# A helical minibinder against a Natronorubrum cell surface glycoprotein

The most distinctive residue of this site was a tryptophan, set in a short stretch of helix beside a surface made mostly of β-strands. Those strands, part of a cell surface glycoprotein from Natronorubrum, presented a mix of aromatic, polar and charged side chains to a 94-residue minibinder.

Target sequence, possibly a single domain of the protein: MGGVSRPALAQAQTEVDDDRAASASLEFAGDGVAVTDEFETESGPAVLEATHDGEGEFFVQAVSRDGGQTQSLLTQFGPFDGTTGTFIEEGTYAIYVDADGEWELHLSQPDVDEDDAETPPISVTNSGPGWLGPILFDDTTLVGGAHEGDGSFRVRVIPQDGDASDYVWDGGELVFHALGEFRGATSVHVNGIGYIDVAVDSEQVEWAIELE

Starting binder: NRYARRRFNRAKRRFKDLRADVKDFLDTNKDPEAQFKVFPRYQVVKLIYDEIEVLMDLIEDPGVTRRKLREYVDDLNDKVDKLDDLIDKVDKLM

Every structure and every change in binding described here was computed, not measured.

The starting binder laid its second helix across the strands. Near the beginning of that helix, binder F36 lay against target Y96, and binder F39 reached the tryptophan, W169. The middle crossed target F59 and F77, and the far end rested on target H177, A178 and L179. Each step mutated the running best and was compared with it.

## Along helix 2, from target Y96 to L179

Step 1 tried E33S/L55F. The predicted verdict was a large loss. Binder E33 had only grazed target Y96, while L55, at the other end of helix 2, had rested against target L179. The variant could not be docked with confidence, so its contacts were unknown. A rigid phenyl ring may have fitted poorly where two leucines had met, but its effect could not be separated from that of removing the glutamate.

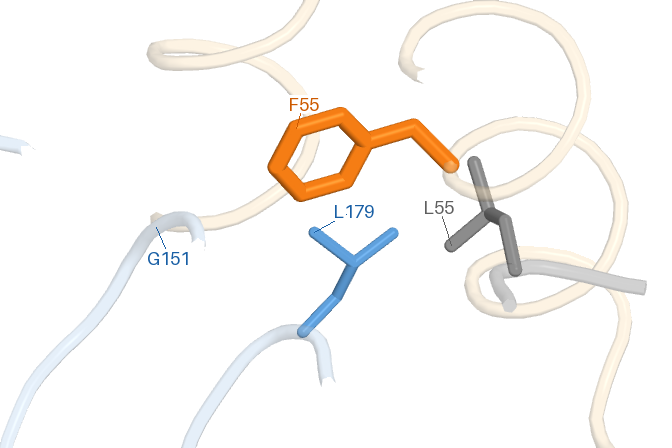
Binder L55F near target G151 and L179, with the old side chain gray, the new one orange and the target's residues blue. The close-ups each come from a single predicted structure, whose polar contacts are dashed; the discussion ignores those that don't recur across predictions.

In step 2, the Q35R/V44W variant was predicted to bind far less tightly than the running best. Binder Q35 had hydrogen-bonded to target T70, and V44 had nestled against target F59 and F77. No reliable pose emerged. Tryptophan is much larger than valine and plausibly held the helix away from those rings, although the arginine may also have disrupted the bond to T70.

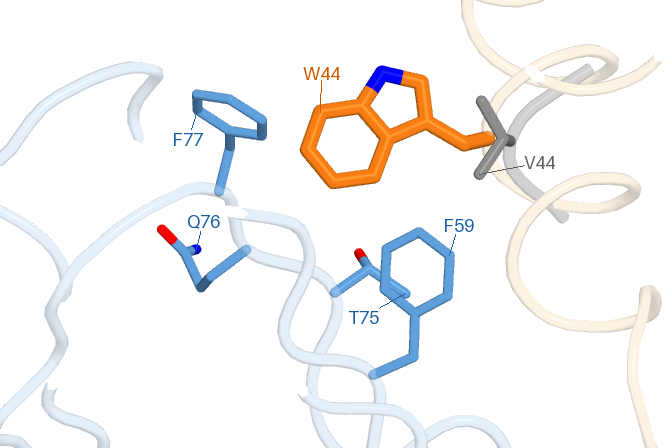
Binder V44W with target F59, T75, Q76 and F77.

With E33K/L55M applied in step 3, predicted binding went down. These mutations reversed the charge beside target Y96 and put a flexible, unbranched side chain where leucine had met target L179. The placement of the binder was again uncertain. Since both attempts at positions 33 and 55 had changed the two together, neither showed which was the sensitive one.

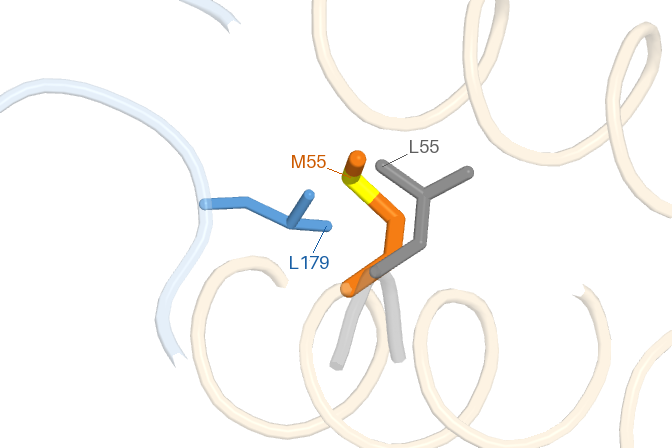
Binder L55M beside target L179.

Step 4, D50S/L58R, was predicted to weaken binding. Binder D50 had leaned on target H177, whereas L58 had made no lasting contact with the target. Serine may have been too short to keep the histidine contact, or replacing the leucine may have disturbed the binder's own packing. Without a trustworthy pose, both remained conjecture, and the starting design stayed the running best.

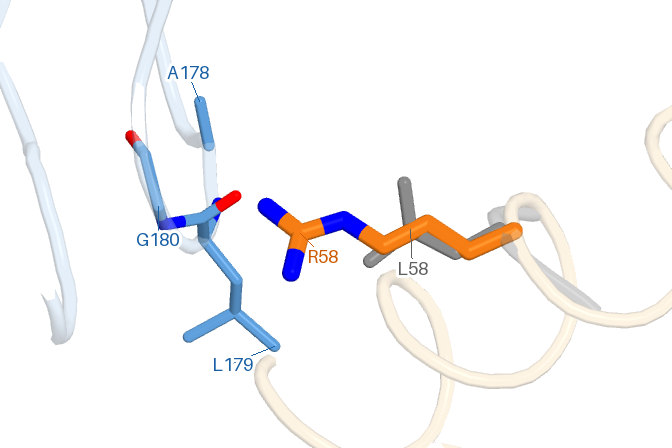
Binder L58R near target A178, L179 and G180, with the variant laid onto the earlier design's pose.

## The surface around target F59, Y96 and D170

In step 5, F39I/R41A fell far below the running best in predicted binding. Binder F39 had spread across target T70, Q71, S72 and W169. Binder R41 had formed salt bridges with target E57 and D98 while lying against F59. The variant had no dependable pose. Trading a broad ring for a branched side chain and removing the partner of two acids could each have been costly, and the step did not distinguish between them.

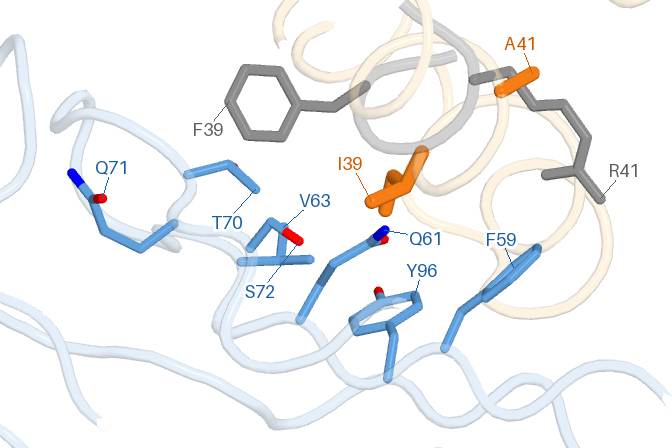
Binder F39I/R41A with target F59, Q61, T70, Q71, S72 and Y96.

Step 6 tested F36E alone, and the computed result was a loss. The binder's phenylalanine had covered target V33, Y96, V97 and D98, with a backbone hydrogen bond to Q61. Glutamate kept that bond and the Y96 contact but gave up the rest. Nearby, binder Q35 lost its bond to target T70, and binder F39 left target S72. A likely problem was the negative charge introduced close to the target's own D98, with no new interaction to pay for it.

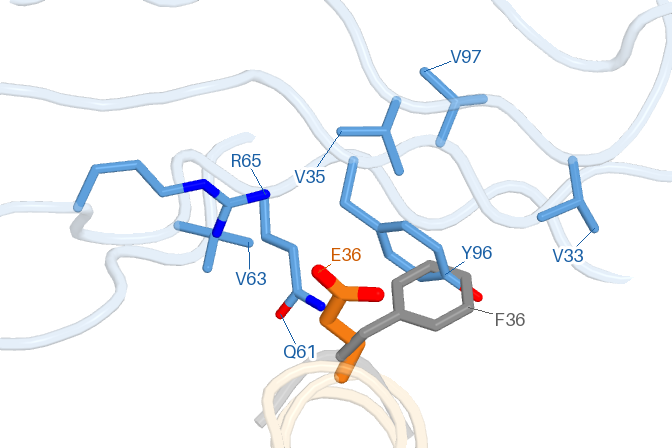
Binder F36E with target V33, Q61, V63, R65, Y96 and V97.

The K46Y complex of step 7 was modelled as less tight than that of the running best. Lysine and tyrosine alike only brushed target D170, so the contacts did not explain the drop. The lysine may have offered a longer-range attraction to this acidic target that a neutral ring could not.

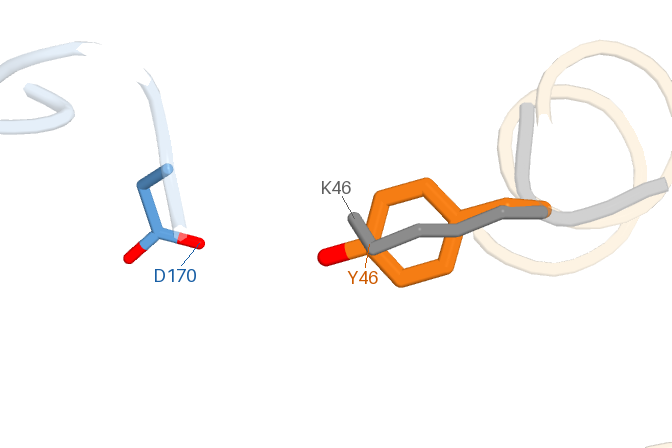
Binder K46Y near target D170.

When V45I was applied in step 8, predicted binding stayed about flat. Neither side chain engaged the target consistently, and one extra carbon at such a position apparently mattered little. The mutation was not carried forward.

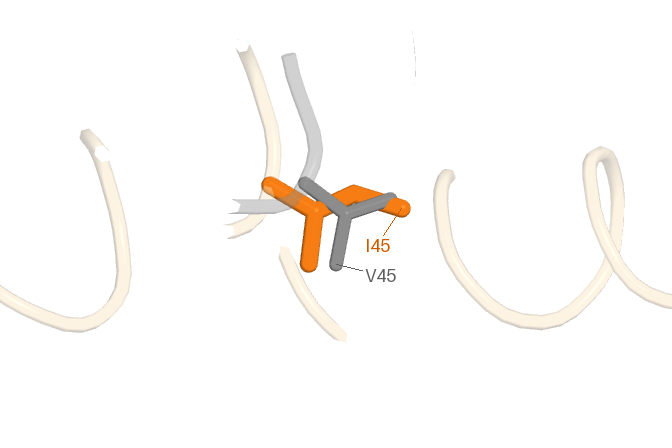
Binder V45I, with no target residue close enough to be drawn.

Step 9 combined E33F/F36Y and was predicted to weaken binding greatly. It put a ring where the binder's glutamate had skimmed target Y96, and added a hydroxyl to the ring that had lain against target V33 and Y96 through D98. The binding mode could not be established. Two aromatic side chains a helical turn apart may have crowded this end of the interface, but neither could be blamed individually.

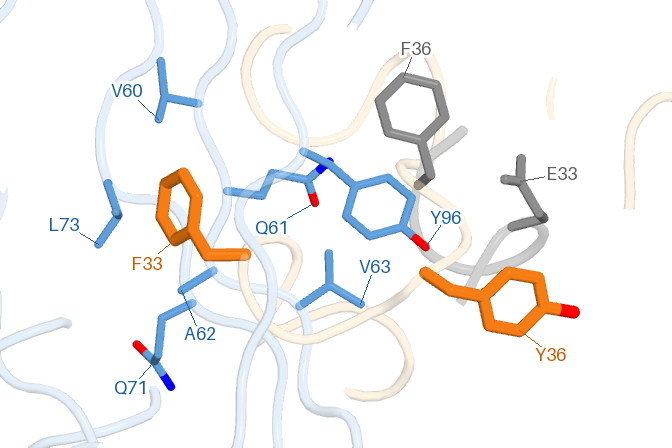
Binder F36Y, from E33F/F36Y, near target Q61, V63, Q71 and Y96, with the variant laid onto the earlier design's pose.

## The patches at target Q61 and R154

In step 10, F36N/E51D far outperformed the running best in predicted binding. Binder N36 gave up the phenylalanine's contacts with target V33, V97 and D98, but stayed against Y96 and hydrogen-bonded to Q61. Binder E51 had merely rested on target L179. The shorter D51 kept that contact, and added hydrogen bonds to target S152 and H177 and a salt bridge with R154. Binder F39 also gained target Q61, and binder L47 gained a backbone hydrogen bond with target R154.

Aspartate carries the same charge as glutamate, so the difference at 51 was probably geometric, with one less methylene placing the carboxylate among its partners. This step alone could not divide the credit between the mutations. Both were carried forward.

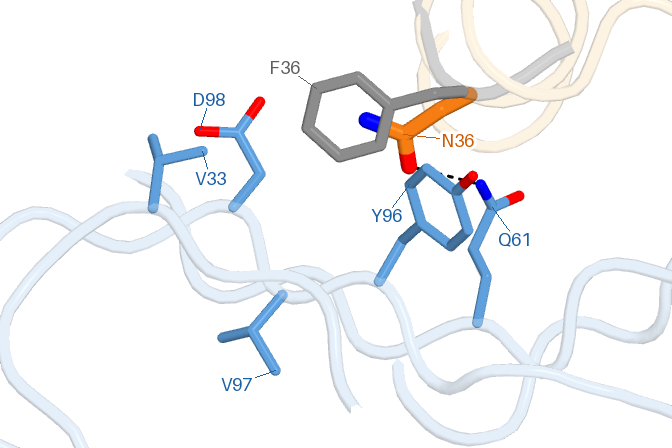
Binder F36N with target V33, Q61, Y96, V97 and D98.

Step 11 introduced T65S/D91R, and the predicted verdict was a gain. Binder position 65, in a loop, and position 91, in helix 3, had no persistent contact with the target before or after. At the interface, binder N36 exchanged its hydrogen bond to target Q61 for one involving the backbone, while binder P32 and Q35 lost their contacts with target Y96 and T70. These shifts did not account for the gain. A more positive binder may have suited the acidic target, though that was only an inference. The pair joined the running best.

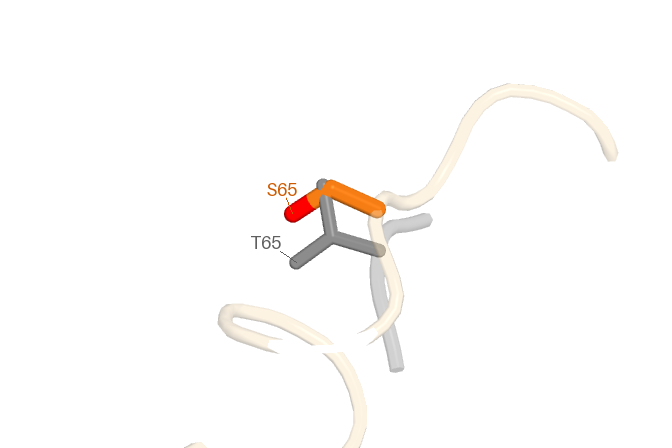
Binder T65S, with no target residue near enough to be shown.

In step 12, the N36F reversion was predicted to bind less tightly than the running best. Phenylalanine recovered target V97 and D98, and kept both the Y96 contact and the backbone bond to Q61, so touching more of the target did not help. This single mutation showed that asparagine was preferred in this background. Together with step 6, it suggested that a small, neutral, polar side chain suited the space between target Q61 and D98 better than a ring or an acid.

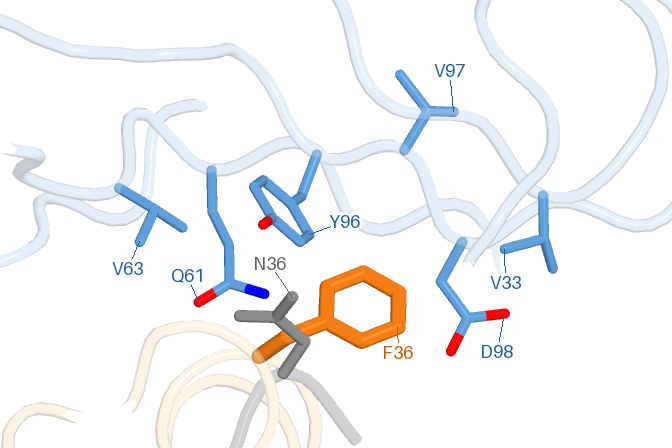
Binder N36F with target V33, Q61, V63, Y96, V97 and D98.

With P40M/D51W in step 13, predicted binding dropped steeply. Binder P40 had sat compactly on target F59 and Q61, and D51 had held the polar network with target S152, R154 and H177. No convincing pose was found. Tryptophan could hardly have replaced the carboxylate's bonds, and methionine may have needed more room than the strands allowed, but the two effects were entangled.

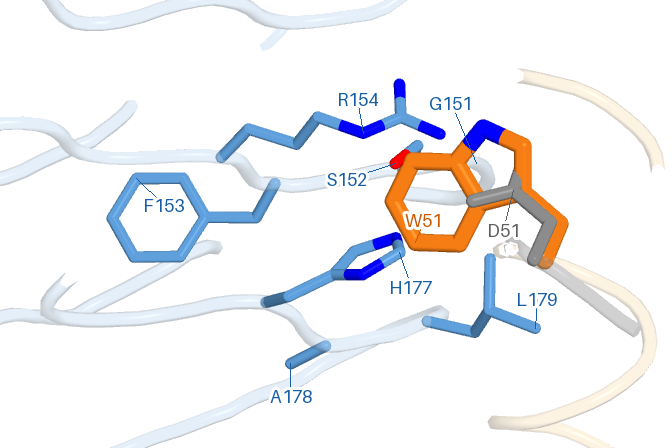
Binder D51W near target S152, R154, H177 and L179, with the variant laid onto the earlier design's pose.

Step 14, D51Q alone, was predicted to weaken binding sharply. Glutamine kept only the contact with target L179. The bonds to target S152 and H177 and the salt bridge with R154 vanished, as did the backbone bonds at binder N36 and L47. New contacts from binder K23, P32 and Q35 to target W169, Y96 and T70, respectively, did not compensate. Like the original glutamate, glutamine was longer than aspartate and missed the network, which suggested that reach mattered here, probably along with charge.

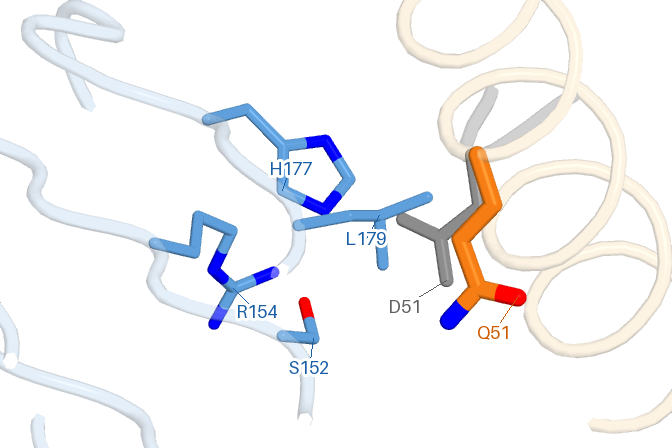
Binder D51Q with target S152, R154, H177 and L179.

## From target F59 to the rim around W169

In step 15, P40S outperformed the running best in predicted binding. Serine preserved the proline's contacts with target F59 and Q61 and added a backbone hydrogen bond with Q61. Binder K23, in helix 1, now touched target W169, and the binder's loop residue K30 lay against target G67 and bonded to its backbone. Proline lacks an amide hydrogen and constrains a helix, so replacing it with another small residue may have let the binder settle more closely. S40 was carried forward.

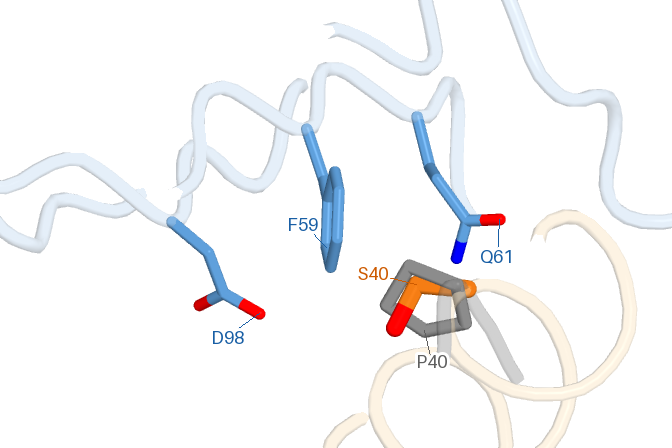
Binder P40S with target F59, Q61 and D98.

Step 16 tried K30N/K46R, and the computed verdict was a loss. Binder K30 had bonded to the backbone of target G67 and G68, but the shorter asparagine no longer held that loop. Binder R46 did more than the lysine it replaced, forming a salt bridge with target D170 and a hydrogen bond to the backbone of W169. Meanwhile, binder K23, P32 and Q35 lost target W169, Y96 and T70, respectively. The losses seemingly outweighed the new bonds, though neither mutation was tested alone.

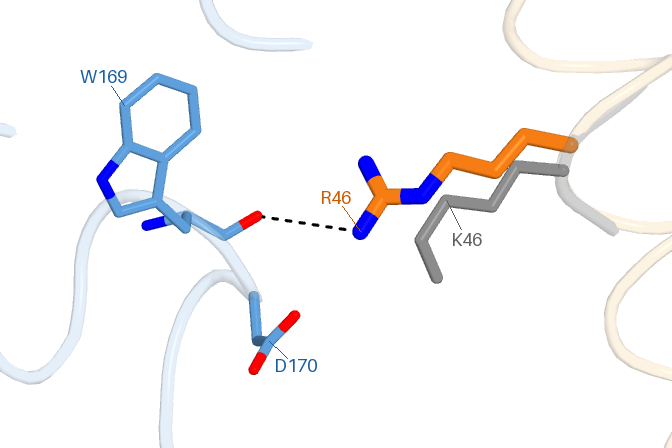
Binder K46R with target W169 and D170.

## What the target wants from a binder

The best design overall came from step 15 and carried F36N/P40S/E51D/T65S/D91R. It was predicted to bind far better than the start, with a confidently modelled interface.

Final binder: NRYARRRFNRAKRRFKDLRADVKDFLDTNKDPEAQNKVFSRYQVVKLIYDDIEVLMDLIEDPGVSRRKLREYVDDLNDKVDKLDDLIDKVRKLM

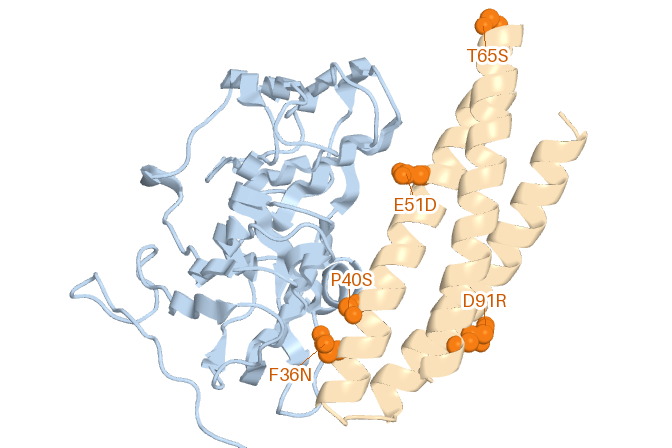
The whole final complex, with the target pale blue, the binder pale orange and the side chains that differ from the start shown as orange spheres.

The predictions favored a helix laid across the target's strands, with compact polar residues at three positions. An aspartate at binder position 51 engaged target S152, R154 and H177. A neutral asparagine at 36 and a serine at 40 both met target Q61.

The remaining contacts were inherited from the start, and their individual importance was less certain. The binder's aromatic F39 spanned target T70 through S72 and W169, and its basic R41 paired with target E57 and D98. Modest aliphatic side chains did the packing, with binder V44 on target F59 and F77, L47 on T75 and R154, and V54 and L55 around L179. At the rim, binder K23, L26 and Y42 touched target W169, while K30 reached the target's glycine loop.

The predictions disfavored glutamine at binder position 51, an acid or a return to phenylalanine at 36, and tyrosine at 46. Bulkier residues at 40, 44, 51 and 55 also appeared in losing variants, though always alongside a second mutation. On this surface, well-placed hydrogen bonds and charges were favored over larger side chains.